# A two-helix minibinder on a MARCO-like receptor

The target is a MARCO-like macrophage receptor from Hyloidea, a group of frogs, and the sequence used may be only one domain of it. MARCO is known as a scavenger receptor on macrophages.

The surface covered by the binder is built mostly from loops. One stretch runs from Leu108 to Trp115 and offers Pro111, Ala114 and several exposed backbone groups. Beside it lies a loop with Asp97, Gln99, Thr101 and Glu104. At the edge are Tyr51, Asn52, Ser62 and Glu64. The site is therefore mixed: small greasy patches, polar backbone and some negative charge.

Target sequence: MKGEPGLRGLPGAKGDTGPSGPPGAPGTPGRNVQDNVRIIGGAKGRVEVKYNGEWGTICDDSWETNDGKVICRMLGYSRVVSVFTASAGTGKIWLDDVQCTGDEQSILLCPKSAWGTHNCNHNEDAGVECA

The binder is a 70-residue minibinder whose two helices both face this surface. In helix 1, Tyr10, Met13, Lys14 and Gln17 gather around the target's Pro111, Ile20 sits on Ala114, Glu24 meets Trp115, and Asn28 reaches Tyr51 and Asn52. In helix 2, Met60 lies against Asp97, Gln99 and Lys112, while Arg67 forms a salt bridge with Glu64.

Starting design: LSKEEIEMMYIEMKKVQNIIMKIEERLNELKKSGSPEDKKLIKFLEKELKKYSKQLIKMMRERKKEREKQ

A model of the two together, with the target as the first chain:
């Protein structure tokens, strides 16, 4: 019996494995495996995080490939393609100065600003492209 | 700084991050309850949160500078 890791046991996460897993693994619909992170635009776009019920953005100060790697992993993508300054969002800027190693399972485990603490404007909203 | 010293900076940043996260959690609980008797504690924790947040931002910027020198 396979010890299929984690995807079915993750809080708020769901997904299927490749050809050796359930038949639906290839082409499994893009599910919200994390209730608190998303990319506006699909696989490429502005990163947003949910805090206290409210979606907000991440400032691109110190925003690097390792941070994008964690975002892509959280959303079930295989790799990060690029990180960039995305088109401006609105509302809260929740995070700044995120410094992931790239190995974290969630951006919430990375060193980062306190929620809502930043010196930014939405001209500096972080983006990622995943694949 | 040496590679080991830069790693220690990350570990120290995580300690401060954990303090911040605990303060944030406590503030969320107190604000949900809305008890007037908690107003002084809320103000104290908000001040502590600002202090630790500034400390963490300084540590993060310093570590980034040291990593870039490597």
């Amino acid at each position: 019996m396979k010890g299929e890791p984690g995807l079915r046991g993750l809080p708020g996460a769901k997904g299927d494995t490749g050809p050796s897993g359930p038949p639906g693994a290839p082409g499994t619909p893009g599910r919200n495996v994390q209730d608190n992170v998303r990319i506006i635009g699909g696989a490429k776009g502005r990163v947003e995080v949910k805090y206290n019920g409210e979606w907000g953005t991440i400032c691109d100060d110190s925003w690097e490939t390792n941070d994008g790697k964690v975002i892509c992993r959280m959303l079930g993508y295989s790799r990060v393609v690029s990180v960039f300054t995305a088109s401006a969002g609105t509302g809260k800027i929740w995070l700044d100065d995120v410094q992931c190693t790239g190995d974290e399972q969630s951006i919430l485990l990375c060193p980062k600003s306190a929620w809502g603490t930043h010196n930014c404007n939405h001209n500096e909203d972080a983006g990622v492209e995943c694949a | 700084l040496s590679k080991e010293e830069i790693e220690m900076m990350y570990i120290e940043m995580k300690k401060v991050q954990n303090i911040i996260m605990k303060i944030e959690e406590r503030l969320n609980e107190l604000k949900k309850s809305g008890s007037p008797e908690d107003k002084k504690l809320i103000k104290f924790l908000e001040k502590e949160l600002k202090k630790y947040s500034k400390q963490l931002i300084k540590m993060m910027r310093e570590r980034k500078k040291e990593r870039e020198k490597q």

Structures and binding effects alike are a prediction model's reasonable guesses; nothing here has been measured. Each mutant is compared with the reference, meaning the best design so far.

## 1. K43E and S53K

Both replacements are in helix 2 of the binder. Lys43 has no steady contact with the target, and Ser53 only grazes the target's Ala114. One replacement reverses a charge; the other puts a long, charged side chain in place of a small polar one.

The double mutant is expected to reduce affinity strongly, so the starting design remains the reference. The model no longer settles on a reliable placement for the binder, and no new contacts can be read. The old contacts are too slight to explain so large a loss, and the two effects cannot be separated.

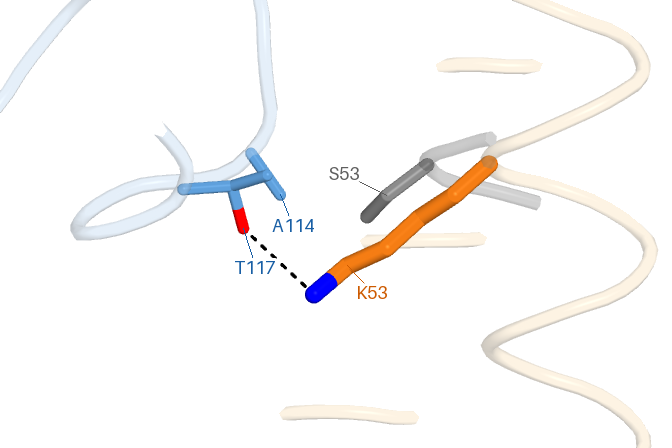
Close-up of S53K, with the old side chain in gray, the new one in orange and the target's Ala114 and Thr117 in blue. The close-ups each come from a single predicted structure, whose polar contacts are dashed; only those that persist from model to model count as bonds in the text.

## 2. N28E and R63Y

Asn28, in helix 1, hydrogen-bonds to the target's Tyr51 and Asn52. Arg63, in helix 2, lightly touches Gln99. N28E brings in a negative charge, and R63Y trades a positive charge for an aromatic ring.

Here the modelled interface deteriorates, and the reference is unchanged. Neither new side chain has a dependable position. Glutamate's charge may suit the Tyr51 and Asn52 contacts less well than neutral asparagine, but with two replacements made together this remains a suspicion.

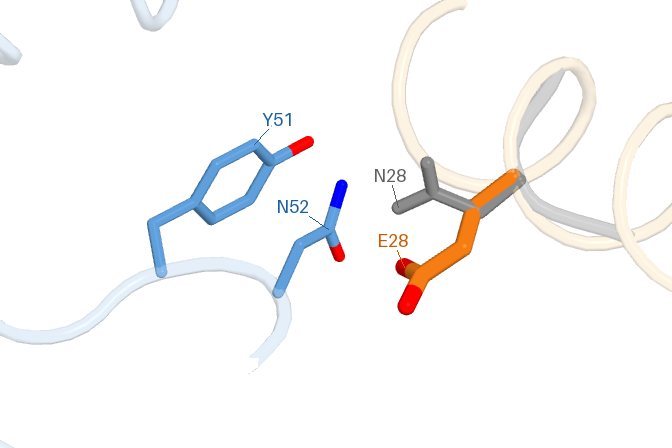
Close-up of N28E, laid onto the earlier design's pose, with the target's Tyr51 and Asn52.

## 3. M13H

Met13 lies in helix 1 and rests on the target's Pro111, a contact between two largely nonpolar side chains. The replacement is histidine, which is more polar and carries a ring.

Predicted affinity falls, and the starting design stays in place as the reference. With no trustworthy pose, histidine's own contacts are unknown. A likely reason is that it gives Pro111 a less greasy partner than methionine does.

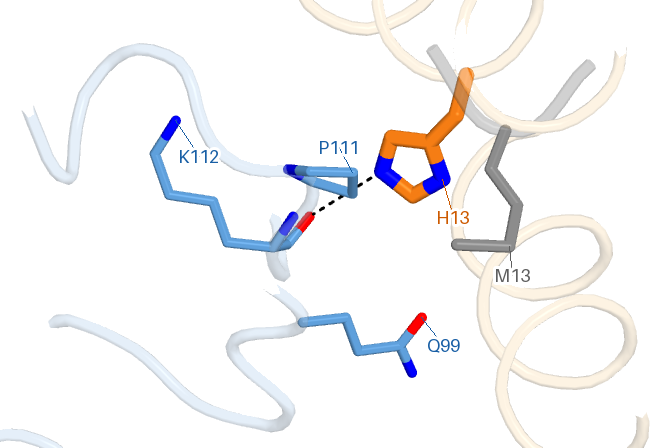
Close-up of M13H, with the target's Gln99, Pro111 and Lys112.

## 4. M60F

Met60 is a central contact of helix 2. Its side chain packs against the target's Asp97, Gln99 and Lys112, and its backbone hydrogen-bonds to Gln99. Phenylalanine keeps the position hydrophobic but swaps a flexible chain for a rigid aromatic ring.

The mutant is expected to reduce affinity by a wide margin and is not carried forward. The binder's placement becomes uncertain. Since hydrophobic character is retained, the bulk and stiffness of the ring are the more probable problem.

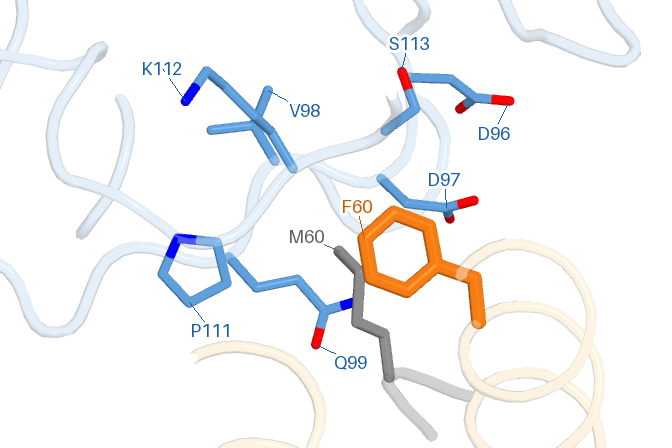
Close-up of M60F, with the target's Asp96, Asp97, Val98, Gln99, Pro111, Lys112 and Ser113.

## 5. Y10N

Tyr10, in helix 1, does two jobs: it packs on the target's Thr101 and Pro111, and it hydrogen-bonds to Glu104. Asparagine is polar too, but much smaller and without a ring.

The modelled interface deteriorates severely, leaving the reference as it was. No pose is reliable enough to show what Asn10 touches. Asparagine probably cannot replace the broad packing surface of tyrosine, even if some hydrogen bonding were possible.

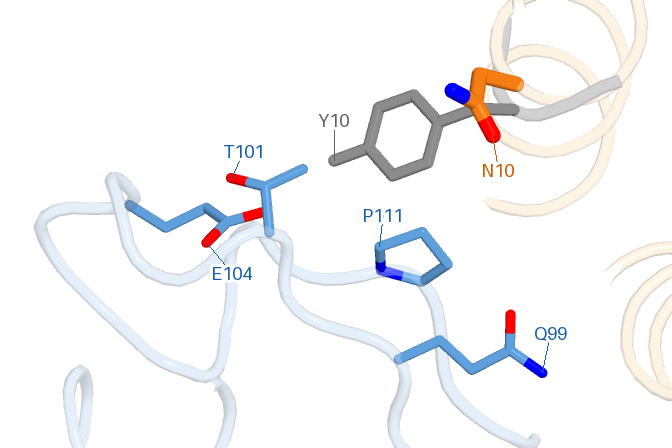
Close-up of Y10N, laid onto the earlier design's pose, with the target's Gln99, Thr101, Glu104 and Pro111.

## 6. Q17L and M21F

Gln17, in helix 1, packs on the target's Pro111 and hydrogen-bonds to the backbone of Lys112. Met21, one turn further along, makes only light contact with Leu108 and Lys112. Q17L removes a polar side chain, and M21F introduces an aromatic one.

This pair is expected to cost a great deal of affinity, and the starting design is kept. The model offers no dependable view of the new contacts. Leucine cannot make the hydrogen bond of Gln17, which may contribute, though M21F could also be responsible.

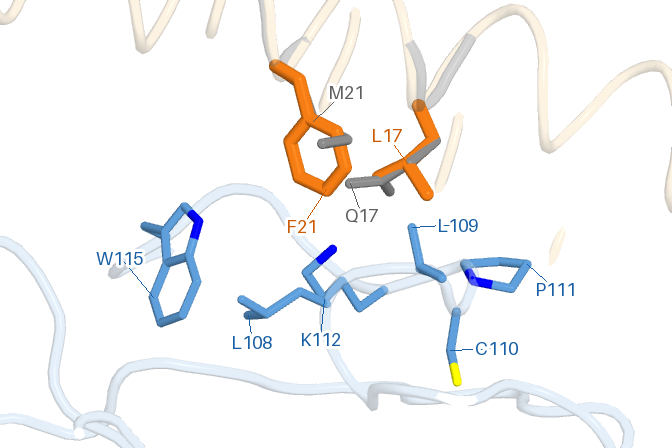
Close-up of Q17L and M21F, laid onto the earlier design's pose, with the target's Leu108, Leu109, Cys110, Pro111, Lys112 and Trp115.

## 7. L56M

Leu56 is in helix 2, one turn before Met60, and just brushes the target's Lys112. Methionine is also hydrophobic, but unbranched and more flexible.

The mutant is expected to enhance affinity greatly, and it becomes the new reference. Met56 itself still only brushes Lys112. The one recorded gain is nearby, where Met60 now also packs on the target's Val98. That is a small change for so large a predicted benefit, so the contacts leave most of it unexplained.

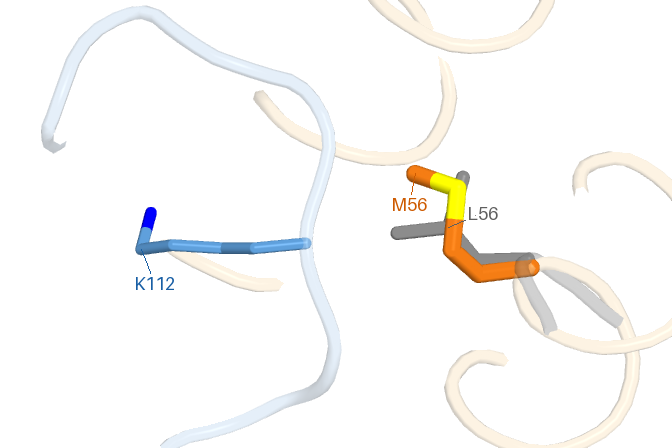
Close-up of L56M, with the old binder laid onto the new pose and the target's Lys112.

## 8. R63Q

In the new reference, Arg63 of helix 2 hydrogen-bonds to the target's Gln99. Glutamine is shorter and uncharged, though still polar.

Predicted affinity drops sharply, and the L56M design remains the reference. The new side chain cannot be placed with confidence. Glutamine could in principle hydrogen-bond as well, so losing one contact to Gln99 does not readily account for the size of the effect.

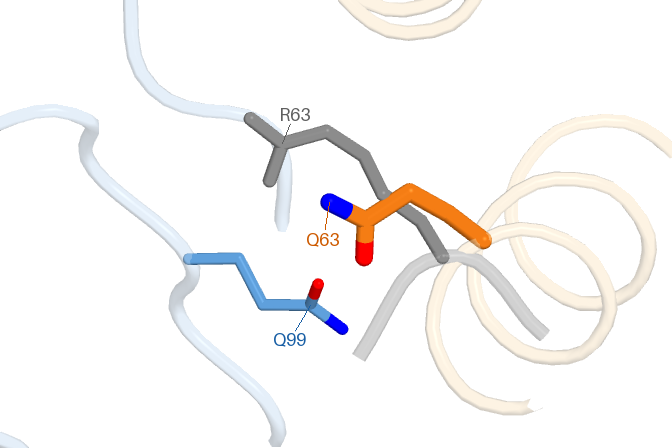
Close-up of R63Q, with the target's Gln99.

## 9. M13F

Met13 now packs on both Gln99 and Pro111 of the target. Phenylalanine is hydrophobic like methionine, but bulkier and more rigid.

The modelled interface is much poorer, and the replacement is dropped. Again there is no reliable pose to inspect. Phenylalanine is hardly too polar for Pro111, so this loss points to shape; methionine's flexible, ring-free chain may be what both phenylalanine and histidine lack.

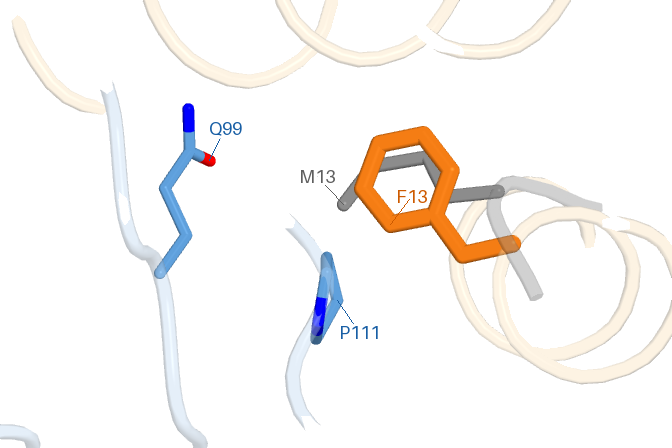
Close-up of M13F, with the target's Gln99 and Pro111.

## 10. Q17A and I20M

In the reference, Gln17 hydrogen-bonds to the backbone of the target's Cys110 and Lys112 and packs on Pro111. Ile20, also in helix 1, packs on Ala114. Q17A cuts the side chain back to a methyl group, while I20M exchanges a branched hydrophobic residue for a flexible one.

A large loss of affinity is expected, so the L56M design is retained. The binder has no settled position in the model. Alanine cannot make the side-chain hydrogen bonds of Gln17, a plausible part of the problem, but I20M may share the blame.

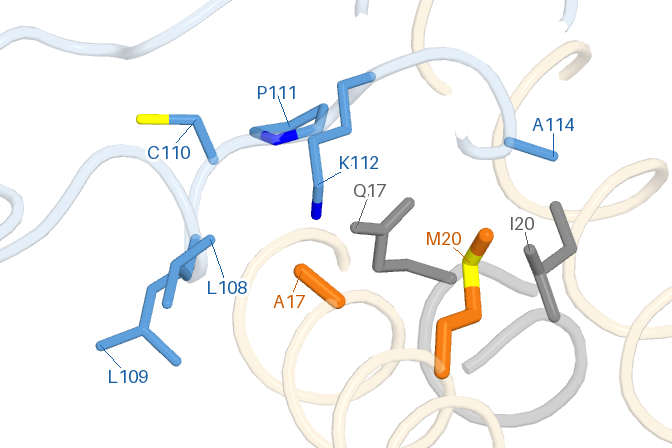
Close-up of Q17A and I20M, with the target's Leu108, Leu109, Cys110, Pro111, Lys112 and Ala114.

## 11. M60L

Met60 packs on the target's Asp97, Val98, Gln99 and Lys112, and its backbone hydrogen-bonds to Gln99. Leucine is hydrophobic and ring-free as well, but branched and a little shorter.

The modelled interface improves, and this mutant, which also carries L56M, is the next reference. Leu60 gives up Val98 but gains Pro111, keeping its other contacts and the backbone hydrogen bond. Nearby, Arg63 now hydrogen-bonds to the backbone of Gln99. Compact, aliphatic leucine probably suits this spot well.

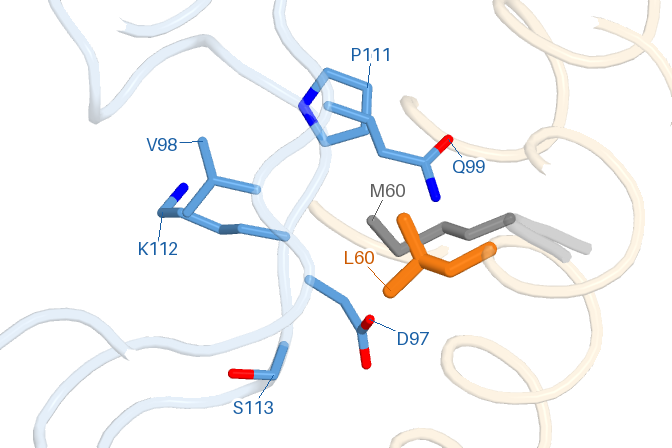
Close-up of M60L, with the target's Asp97, Val98, Gln99, Pro111, Lys112 and Ser113.

## 12. K14R and Q17N

Lys14 hydrogen-bonds to the backbone of the target's Leu109, and Gln17 to the backbone of Cys110 and Lys112. Both replacements are conservative: arginine keeps the positive charge, and asparagine is a shorter version of glutamine.

Predicted affinity is essentially unchanged, and the reference is kept. Arg14 packs on Pro111 instead of bonding to Leu109. Asn17 hydrogen-bonds to the backbone of Leu108 and Cys110 and to Lys112, and also packs on Pro111. Met21 now packs on Leu108 and Met56 on Pro111, but Arg63 loses its bond to the backbone of Gln99. Gains and losses may roughly cancel.

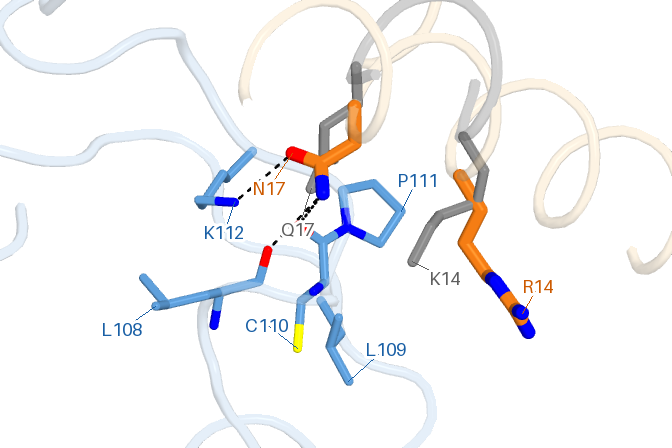
Close-up of Q17N and K14R, with the target's Leu108, Leu109, Cys110, Pro111 and Lys112.

## 13. I57K

Ile57, in helix 2, has only a marginal contact with the target's Thr117. Lysine replaces a greasy side chain with a long, charged one.

The mutant is expected to bind about as well as the reference, which stays in place. Lys57 makes no steady contact with the target. As little was there to lose, a neutral result is unsurprising.

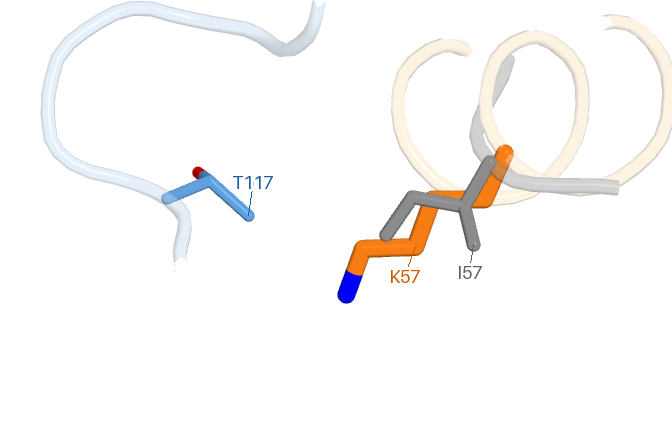
Close-up of I57K, with the target's Thr117.

## 14. L60Y

Leu60 packs on the target's Asp97, Gln99, Pro111 and Lys112, with its backbone hydrogen-bonded to Gln99. Tyrosine adds an aromatic ring and a hydroxyl group.

Affinity is predicted to suffer badly, and leucine is kept. The model cannot place the binder reliably. As with phenylalanine at this position, a large, rigid ring is probably hard to accommodate.

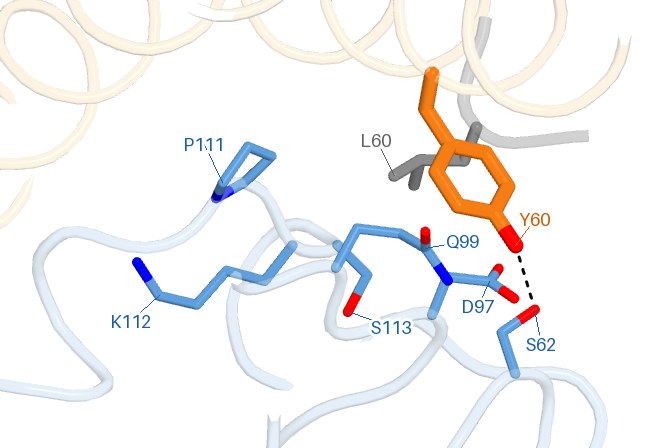
Close-up of L60Y, with the target's Ser62, Asp97, Gln99, Pro111, Lys112 and Ser113.

## 15. S33A

Ser33 sits near the end of helix 1, just before the turn into helix 2, and has no steady contact with the target. Alanine simply removes its hydroxyl group.

No real change in affinity is expected, and the reference stands. Ala33 does not contact the target either, which fits a position outside the interface.

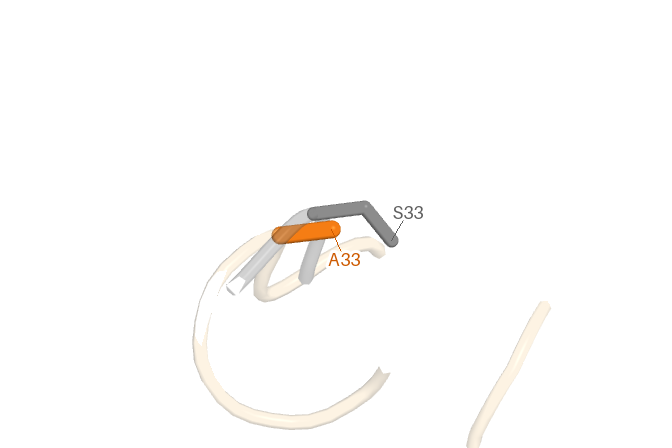
Close-up of S33A, with no target residue close enough to be drawn.

## 16. I57K and R63Y

Ile57 again barely reaches the target's Thr117. Arg63 hydrogen-bonds to Gln99, through both its backbone and its side chain. The mutant combines lysine at 57 with tyrosine at 63.

The pair is expected to enhance affinity, and both replacements enter the reference. Lys57 still has no steady contact, while Tyr63 packs on Gln99. Nearby, Lys64 hydrogen-bonds to the target's Ser62 and Arg67 to Gln99, although Glu68 comes close to Glu64, which has the same charge. Since I57K alone is neutral on this same background, R63Y probably matters more, perhaps through the packing of its ring; the two may also act together.

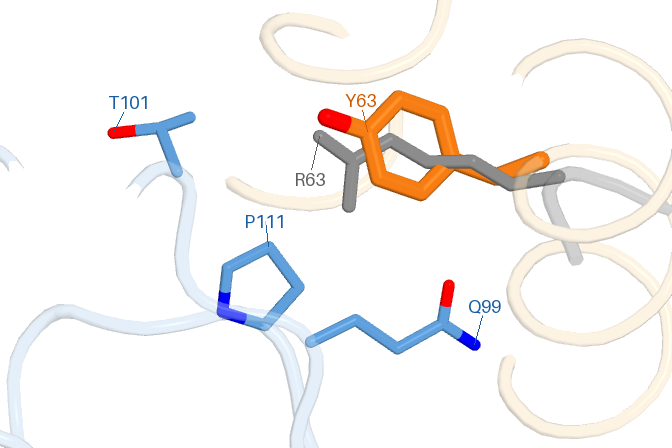
Close-up of R63Y, with the target's Gln99, Thr101 and Pro111.

## 17. L60K

Leu60 packs on the target's Gln99, Pro111 and Lys112, and its backbone hydrogen-bonds to Gln99. Lysine is ring-free and flexible, but it ends in a positive charge.

The modelled interface deteriorates greatly, and Leu60 is retained. No reliable contacts can be read for Lys60. A charged group is probably a poor substitute for a greasy side chain here, all the more so with the target's Lys112 nearby.

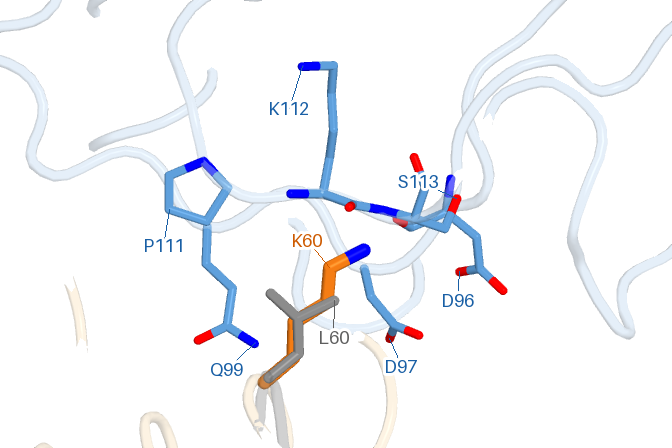
Close-up of L60K, laid onto the earlier design's pose, with the target's Asp96, Asp97, Gln99, Pro111, Lys112 and Ser113.

## The final design

The best design overall is the mutant that joined I57K and R63Y to the earlier L56M and M60L. Its predicted affinity is far better than that of the starting design, and the model places it with confidence. All four replacements lie in helix 2; the contacts of helix 1 are largely those of the start.

Final design: LSKEEIEMMYIEMKKVQNIIMKIEERLNELKKSGSPEDKKLIKFLEKELKKYSKQMKKMLREYKKEREKQ

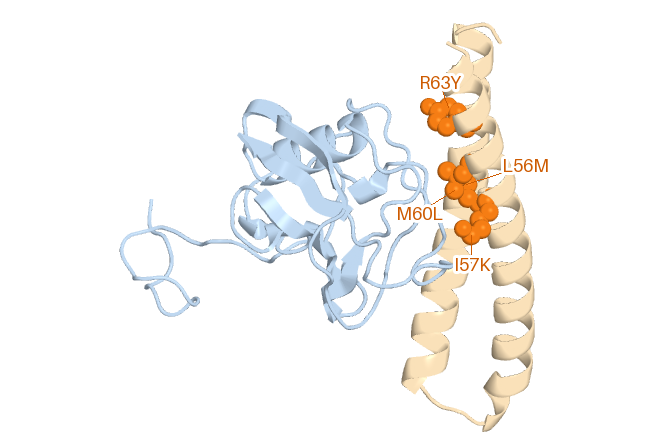
The whole final complex, with the target in pale blue, the binder in pale orange and the side chains that differ from the start as orange spheres.

## What this target wants from a binder

The predictions favor a helix 1 that combines greasy and polar contacts around the target's Pro111. Position 10 needs an aromatic side chain that can also hydrogen-bond, as Tyr10 does with Glu104. Position 13 favors flexible methionine over either ring tried. Position 17 appears to need a side chain able to hydrogen-bond to the exposed backbone near Cys110: asparagine is tolerated alongside K14R, whereas leucine and alanine accompany large losses, each with a second replacement that may contribute.

In helix 2, position 60 is the most thoroughly tested. It favors a compact, aliphatic side chain, with leucine ahead of methionine, and it does poorly with aromatic rings or a positive charge. Methionine is strongly favored over leucine at position 56, for reasons the contacts do not reveal. Position 63 favors tyrosine in the final setting, and glutamine is best avoided there. The earlier loss with R63Y came together with N28E and on a different background, so it does not contradict this.

Some contacts are worth keeping but less well tested. Ile20 on Ala114 and Asn28 with Tyr51 and Asn52 were changed only in pairs, while Glu24 at Trp115 and Arg67 with Glu64 were never changed. Glu68, close to Glu64, is a possible weak point, also untested. Positions 33 and 57 tolerate change and contribute little direct contact. The loss with K43E and S53K is a caution that replacements at the margin of an interface can still carry a large predicted cost.